The target is an LGFP repeat-containing protein from Corynebacterium, possibly a single domain of it: MATLLAVPTAIADVFHGRWIRGAIEETYVRLGGHAVWGDAISDETPGARGGTNQHFYNDASIFWNPDVSGGVARQVGGLIRSKWEENDWEQGYLGYPTTDETALPQRTGRFNHFEGGSIYWSPETGAHPVSGAIKQYWSARGGKTRCWDYRHLIQNSTSLMSLVFSILNMAMFVWRYGV

The starting design is a 68-residue minibinder: MTLEELEKKIESIVNEIYKLSEKNFEEEFKSPEDGNEFMKTILEKVAQIIETYIEAQKVLKELKEAAQ

Modelled complex:
Amino acid sequence: MATLLAVPTAIADVFHGRWIRGAIEETYVRLGGHAVWGDAISDETPGARGGTNQHFYNDASIFWNPDVSGGVARQVGGLIRSKWEENDWEQGYLGYPTTDETALPQRTGRFNHFEGGSIYWSPETGAHPVSGAIKQYWSARGGKTRCWDYRHLIQNSTSLMSLVFSILNMAMFVWRYGV
Amino acid sequence: MTLEELEKKIESIVNEIYKLSEKNFEEEFKSPEDGNEFMKTILEKVAQIIETYIEAQKVLKELKEAAQ
């Protein structure tokens, strides 16, 4: 049997039964194409704010928005993608990815940066938003009430303790990651 | 300090915690001592938040008593 290798151009677009096109195709090919990601398991689908996305075999996804990352589509996968899904994908506070899923330089782990924060993963900690924990706390109390949120916080011990726990959980994640 | 100033102080400390945590997560600790110093700094800033909250409670009490 002949090896099913990716071919360049429009012929490669038809090879796997679903079209892979435009900025998503550019990133798909750049990151290794079929040999790495397998077949597309969805068509290119509209997303928030005029973007699109496509999902691939092996639990990987490529998301694109013309106004994000210079119009470069970005890959998210694995447990980072699962955590991003828990935060409503590109429709949540994190927004679109601004990097591909990237290996940490000196340890086992991976990350993505997003418009609104980052998600870091390691085998010891799992996937966690880093910069988004504080933003998520404030967003849950309404964006238009930001002034109200810190006034409410200073007058309400339950809200203060929620902030403290969020900070300590984030700090323990950073500490375990860096130790 | 006024209530508004105390509210802004807590917001400022929270912003410092956010920046420090993001920086240290992106820039690996060079030694276990750097990680411990990070945690000590975070705990000191949390203590400052709690102290600021306690001061705000005292100011609120004083304002309520003056209004009687």

The binder lays two helices and their connecting loop across a largely hydrophobic site. Helix 1 runs from the target's Tyr150 and Ile154, past Ser131, to Tyr120 on a strand. Helix 2 returns along a helical surface from Trp175 to Ile154. Throughout, residues numbered above 100 are the target's, and the rest are the binder's. All structures and outcomes here are computed: plausible, but unverified by experiment.

## Variant 1: positions 18, 35 and 38

For the variant with Tyr18→Asp, Gly35→Gln and Phe38→Tyr, the predicted strength of binding grows greatly. On helix 1, Asp18 stays against Ser131 but gives up the tyrosine's contact with Ile134, which Val14 now touches. On helix 2, Gly35 hardly reached the target, whereas Gln35 packs against Trp175 and hydrogen-bonds to its backbone. Tyr38 keeps Ala171 and Val174 and adds Trp175. A better grip on that tryptophan is a likely explanation, though the credit cannot be divided. All three substitutions are carried forward.

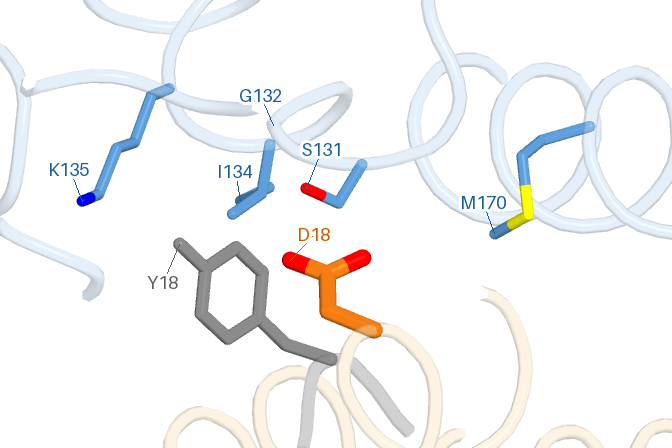
Tyr18→Asp near Ser131, Gly132 and Ile134, with the old side chain gray, the new one orange and the target's residues blue. The close-ups each come from a single predicted structure, whose polar contacts are dashed; only those that persist from model to model count as bonds in the text.

## Variant 2: positions 3, 10 and 56

Leu3→Asn, Ile10→Val and Ala56→Asn together yield a far looser predicted binder than the current lead. In the lead, Ile10 on helix 1 lies against Tyr150 and Leu153, Ala56 on helix 2 meets Ile154, and Leu3 grazes it. The variant cannot be placed reliably, so its contacts are unknown. Smaller or more polar side chains may weaken this hydrophobic end of the bundle.

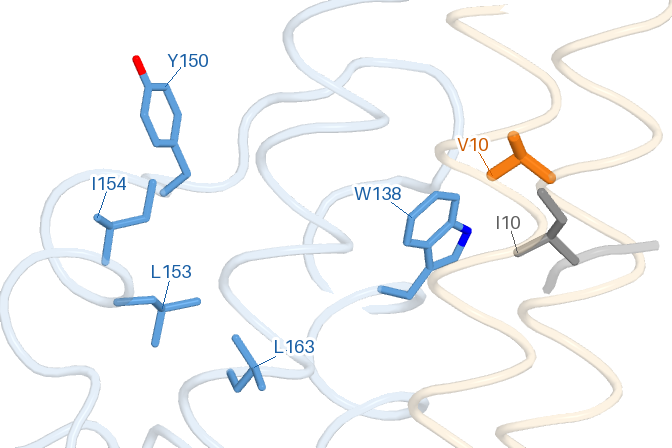
Ile10→Val near Tyr150, Leu153 and Ile154.

## Variant 3: positions 7, 21 and 53

Bearing Glu7→Pro, Ser21→Asp and Tyr53→Phe, the binder is predicted to bind much less strongly. Glu7 rested on Tyr150, Arg151 and Ile154, while proline keeps no stable contact and probably disturbs helix 1. Position 21 moves from Met170 to Val174, putting a charge beside a nonpolar side chain. On helix 2, Phe53 touches Leu153 and Leu160 but loses Ile154 and, lacking a hydroxyl, the hydrogen bond to the Ser157 backbone.

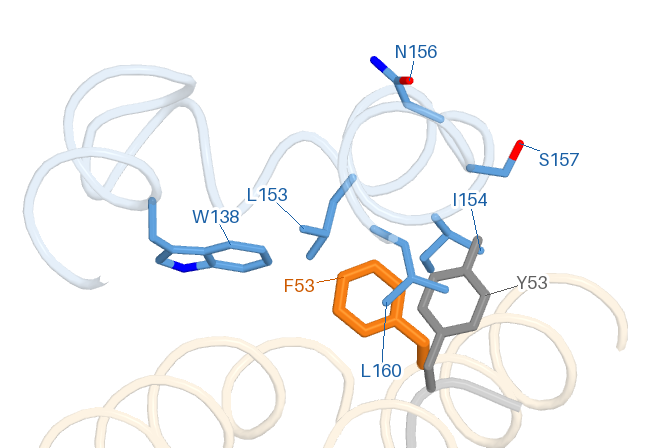
Tyr53→Phe among Leu153, Ile154, Ser157 and Leu160.

## Variant 4: positions 7, 25 and 35

The modelled interface after Glu7→Tyr, Phe25→Glu and Gln35→Val is far less stable. No dependable binding mode emerges, so we can only reason from the current lead. There Phe25, late in helix 1, sits among Tyr120, Phe173 and Val174, where a carboxylate should be costly to bury. Valine at 35 cannot make the glutamine's side-chain hydrogen bond, and tyrosine at 7 removes a charge near Arg151.

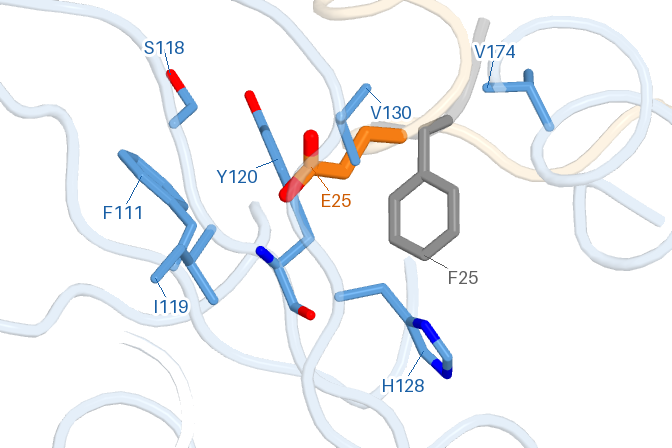
Phe25→Glu near Tyr120, Val130 and Val174, with the variant laid onto the earlier design's pose.

## Variant 5: positions 22 and 27

With Glu22→Ile and Glu27→Thr, both on helix 1, predicted binding weakens. Glu22 hydrogen-bonds to Ser118 and Ser131 and leans on Tyr120, while isoleucine merely touches Ser131. Position 27 only brushes Gln106 in either form, so leaving the serine hydroxyls without their partner is the likelier cause.

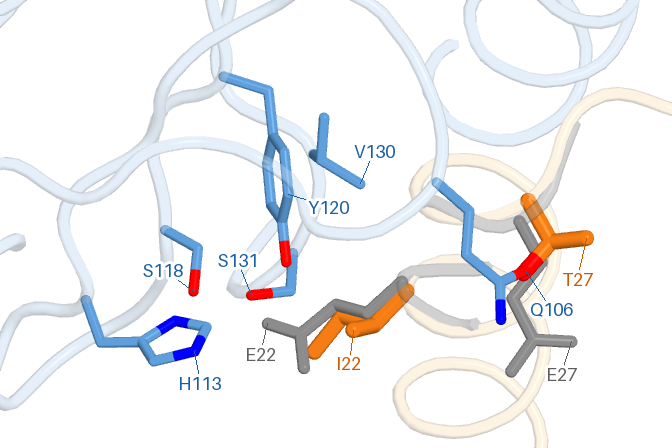
Glu22→Ile and Glu27→Thr with Gln106, Ser118, Tyr120 and Ser131.

## Variant 6: positions 22 and 53

Glu22→Leu with Tyr53→Thr makes a much looser binder than the current lead in the model. Leu22 abandons the serines and touches only His113, and neighbouring Glu26 shifts from Leu104 to His113. Thr53 contacts Leu153 and Leu160 but, like phenylalanine before it, loses Ile154 and the bond to Ser157. Both helices thus give up polar anchors, which may explain the size of the drop.

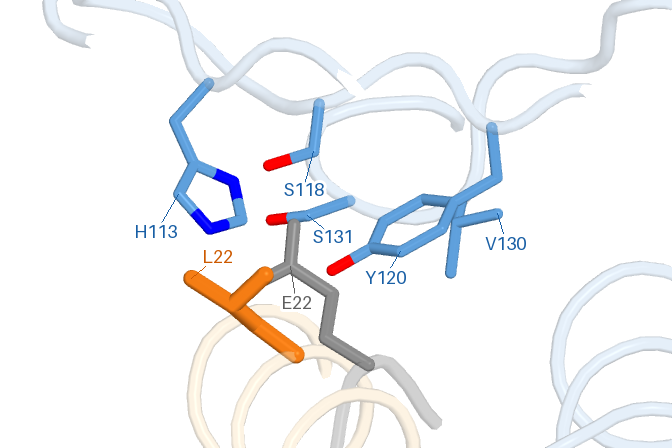
Glu22→Leu near His113, Ser118 and Ser131.

## Variant 7: positions 25 and 28

Carrying Phe25→Met and Glu28→Gly, the binder is expected to bind more strongly. Met25 retains Tyr120, Phe173, Val174 and a backbone hydrogen bond to Arg107, and also reaches Val130. A flexible hydrophobic chain may fit this pocket better than a rigid ring. In the loop, Gly28 largely surrenders the glutamate's packing against Arg107 and Val179, but glycine could ease the turn between the helices. Either may be responsible, and both join the current lead.

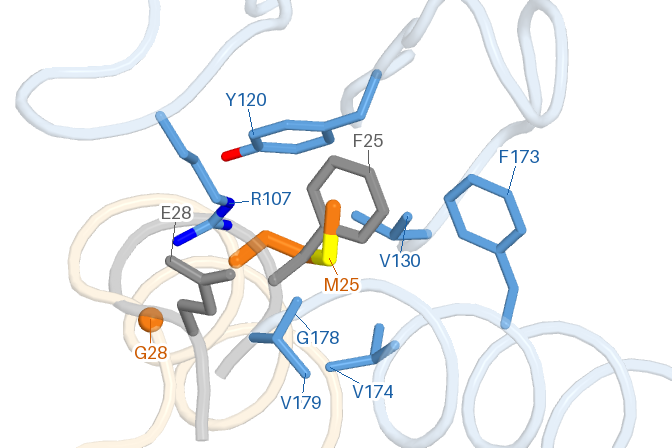
Phe25→Met and Glu28→Gly with Arg107, Tyr120, Val130, Phe173, Val174 and Val179.

## Variant 8: positions 18, 29 and 38

For the Asp18→Ala, Phe29→Tyr and Tyr38→Lys variant, computed binding strength falls sharply. Ala18 cannot make the hydrogen bond that Asp18 forms with the Gly132 backbone in the current lead. In the loop, Tyr29 bonds to the Val174 backbone, but the main-chain bond to Gly178 disappears. Lys38 fails to settle on the target, and Ile42 comes off Ala171. Swapping an aromatic ring for a charge over this nonpolar patch is probably a substantial part of the cost.

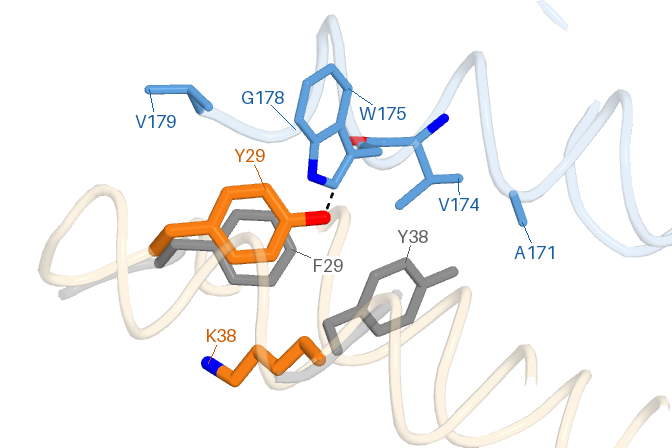
Phe29→Tyr and Tyr38→Lys with Ala171, Val174, Trp175 and Gly178.

## Variant 9: positions 22 and 38

The pair Glu22→Asn and Tyr38→Trp gives a looser predicted binder than the current lead. Asn22 still hydrogen-bonds to both serines and adds Tyr120, though it packs against them less and carries no charge. Trp38 touches the same residues as tyrosine, but Ile42 loses Ala171, perhaps displaced by the larger ring. With so much preserved, the contacts offer only a partial explanation.

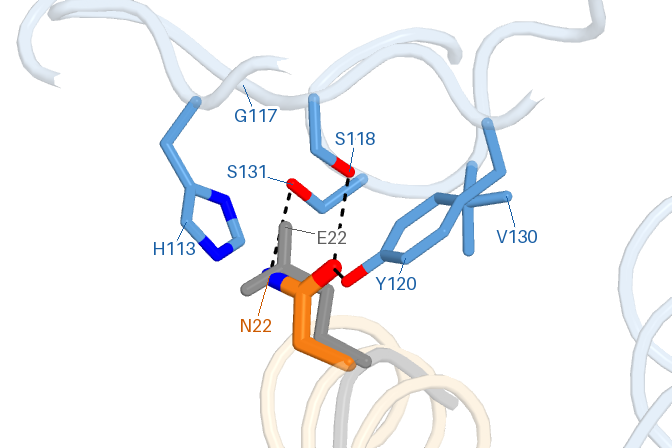
Glu22→Asn with His113, Ser118, Tyr120 and Ser131.

## Variant 10: positions 38 and 60

With Tyr38→Gln and Leu60→Asn on helix 2, the binder is modelled as binding less strongly. Gln38 has no lasting contact with Ala171, Val174 or Trp175, and Phe29 loses its main-chain bond to Gly178. Asn60 only skims Gln155, where leucine packed. Both changes replace useful nonpolar surface with an amide, which plausibly accounts for the loss.

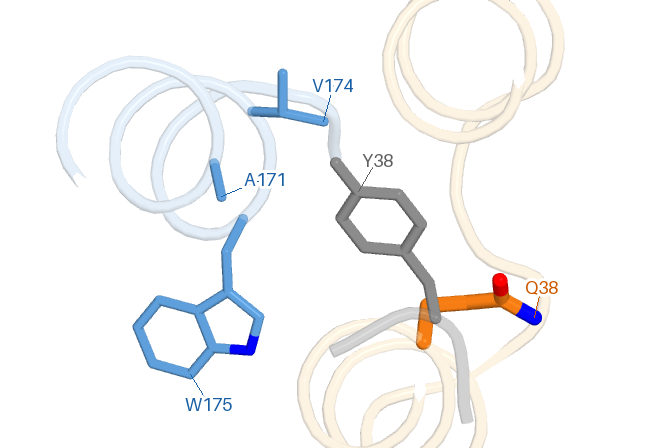
Tyr38→Gln near Ala171, Val174 and Trp175.

## Variant 11: positions 7 and 42

After Glu7→Ile and Ile42→Trp, the predicted interface is much less stable. Ile7 keeps Tyr150 and exchanges Ile154 for Arg151, whose charge it cannot complement. Midway along helix 2, Trp42 adds Ile167 and Met170 to the original Ala171 contact. Yet Glu22 loses its bond to Ser118, Phe29 its bond to Gly178, and Met39 its contact with Met172. The bulky indole may be wedging the binder out of position.

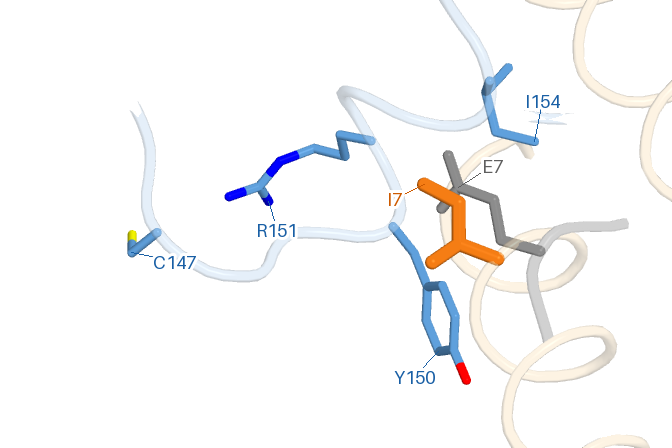
Glu7→Ile with Tyr150, Arg151 and Ile154.

## Variant 12: positions 53 and 57

Tyr53→Val and Gln57→Arg, a turn apart on helix 2, raise the predicted strength of binding. Val53 keeps Ile154 and Leu160 but gives up Ser157. Arg57 preserves the glutamine's hydrogen bond to the Ile154 backbone, packs along that residue and bonds to Ser157. The pair seems to divide the tyrosine's work, with valine packing and arginine supplying the polar link. The Phe53 and Thr53 variants kept neither Ile154 nor Ser157 at that position and had no such arginine. Both substitutions are retained.

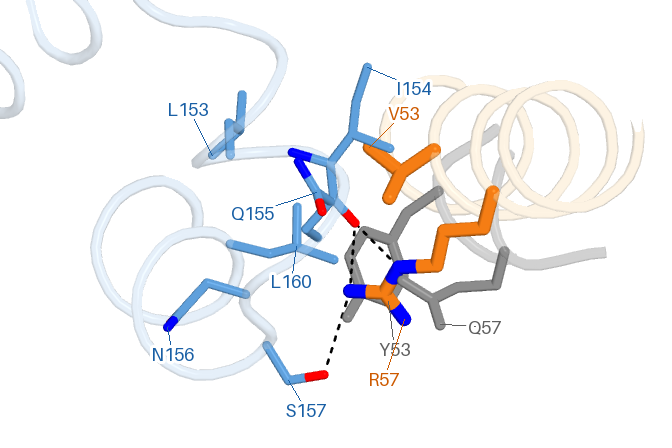
Tyr53→Val and Gln57→Arg with Ile154, Ser157 and Leu160.

## Variant 13: positions 26 and 38

Glu26→Arg combined with Tyr38→Pro is computed to be a far looser binder than the current lead. At the end of helix 1, Glu26 packs against Phe111 and hydrogen-bonds to His113 and Tyr120. Arginine keeps only Tyr120 and turns toward Leu104 and Pro105. Pro38 touches just Trp175 and probably distorts helix 2, which would fit Phe29 losing both Val174 and its bond to Gly178.

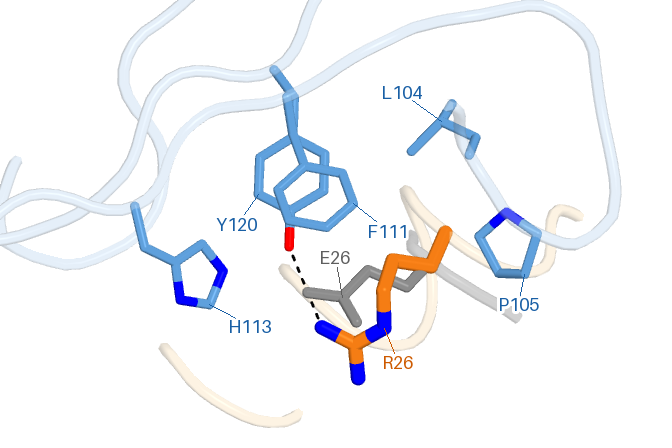
Glu26→Arg with Leu104, Pro105, Phe111, His113 and Tyr120.

## Variant 14: positions 25 and 60

Bearing Met25→His and Leu60→Tyr, the binder should, by the model, bind less strongly. His25 fills much the same pocket but loses the backbone bond to Arg107 and brings a polar ring into hydrophobic surroundings. Tyr60 adds Ile154 to its Gln155 contact, while Arg57 lets go of Ser157 and Glu7 of Tyr150. The added bulk may crowd out more useful interactions.

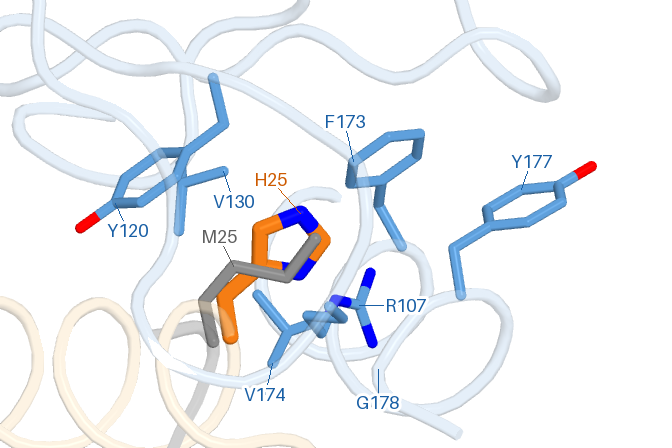
Met25→His with Arg107, Tyr120, Phe173, Val174 and Tyr177.

## Variant 15: positions 17 and 18

The interface after Ile17→Leu and Asp18→Pro is predicted to be less stable. Leu17 meets Ile167 just as isoleucine did. Pro18 stays against Ser131 but, like alanine, loses the bond to the Gly132 backbone. It also removes a backbone NH in the middle of helix 1, making it the stronger suspect.

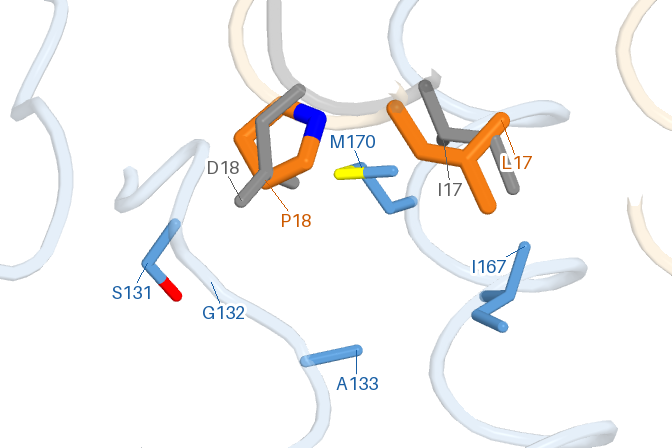
Ile17→Leu and Asp18→Pro with Ser131, Gly132 and Ile167.

## Variant 16: positions 26 and 29

For the Glu26→Leu and Phe29→Tyr variant, expected binding strength declines. Leu26 packs against Phe111, His113 and Tyr120 but cannot hydrogen-bond to the latter two. Tyr29 again trades packing on Val174 for a bond to its backbone, this time keeping the link to Gly178. The lost polar contacts at 26 are a reasonable explanation, although tyrosine may contribute.

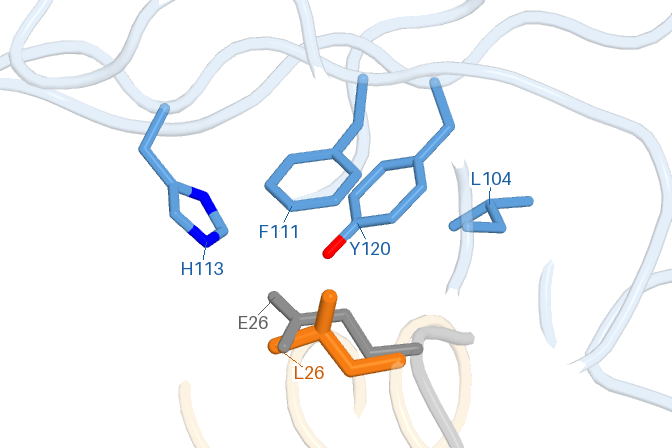
Glu26→Leu with Phe111, His113 and Tyr120.

## Variant 17: positions 43 and 57

Leu43→Asn with Arg57→Gln produces a far looser predicted binder than the current lead. Gln57 holds Ile154 but not Ser157, and Val53 cannot supply that bond as tyrosine once did. Glu7 also leaves Ile154, while Glu11 gains a backbone bond to Tyr150. Position 43 on helix 2 scarcely meets the target either way, so any cost of asparagine may lie in the binder's own stability.

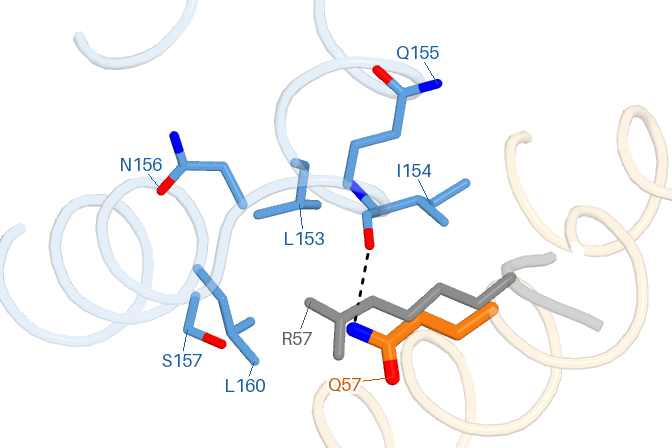
Arg57→Gln with Ile154, Gln155 and Ser157.

## Variant 18: positions 7 and 57

With Glu7→Asp and Arg57→Leu, the binder is predicted to bind far less strongly. In the current lead, Glu7 packs against Tyr150 and Ile154 and forms a salt bridge with Arg151. The shorter aspartate goes instead to Arg146 and Trp148. Leu57 loses the arginine's hydrogen bonds and merely grazes Leu153, and Ala56 leaves Ile154. This end of the bundle appears to slip, even with the negative charge conserved.

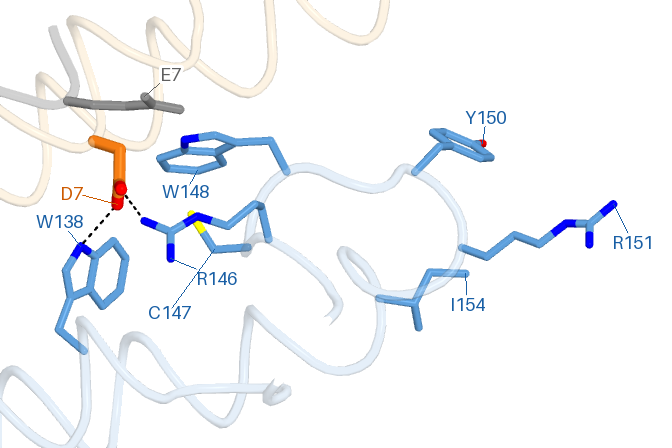
Glu7→Asp with Arg146, Trp148, Tyr150, Arg151 and Ile154.

## The resulting design

The best design is variant 12, with a confidently modelled interface and far stronger predicted binding than the start. It carries Tyr18→Asp, Phe25→Met, Glu28→Gly, Gly35→Gln, Phe38→Tyr, Tyr53→Val and Gln57→Arg.

Its sequence is: MTLEELEKKIESIVNEIDKLSEKNMEEGFKSPEDQNEYMKTILEKVAQIIETVIEARKVLKELKEAAQ

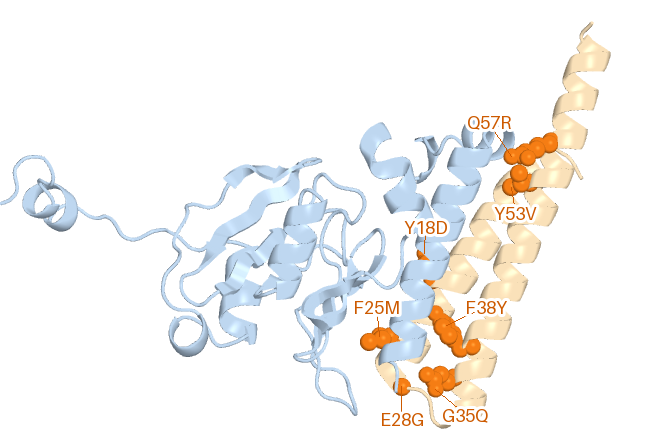
The whole final complex, with the target pale blue, the binder pale orange and the side chains that differ from the start as orange spheres.

## What this target wants

Because the substitutions came in groups, preferences at single positions are inferences. The predictions favor close-fitting hydrophobic side chains over the target's Ala171 to Tyr177 stretch: methionine at 25, phenylalanine at 29, tyrosine at 38 and isoleucine at 42. Glycine is favored alongside them at 28, and glutamine at 35 to bond to the Trp175 backbone.

Along helix 1, they favor acidic side chains of the appropriate reach: Glu7 for Arg151, Asp18 for the Gly132 backbone, Glu22 for Ser118 and Ser131, and Glu26 for His113 and Tyr120. Around the target's Ile154, they favor nonpolar packing from Ile10, Val53, Ala56 and Leu60, with Arg57 bonding to both Ile154 and Ser157.

They disfavor proline within the helices, charged or strongly polar replacements at 25 and 38, hydrophobic replacements for the hydrogen-bonding residues, and extra bulk at 38, 42 or 60, where a larger side chain tends to come with lost contacts elsewhere.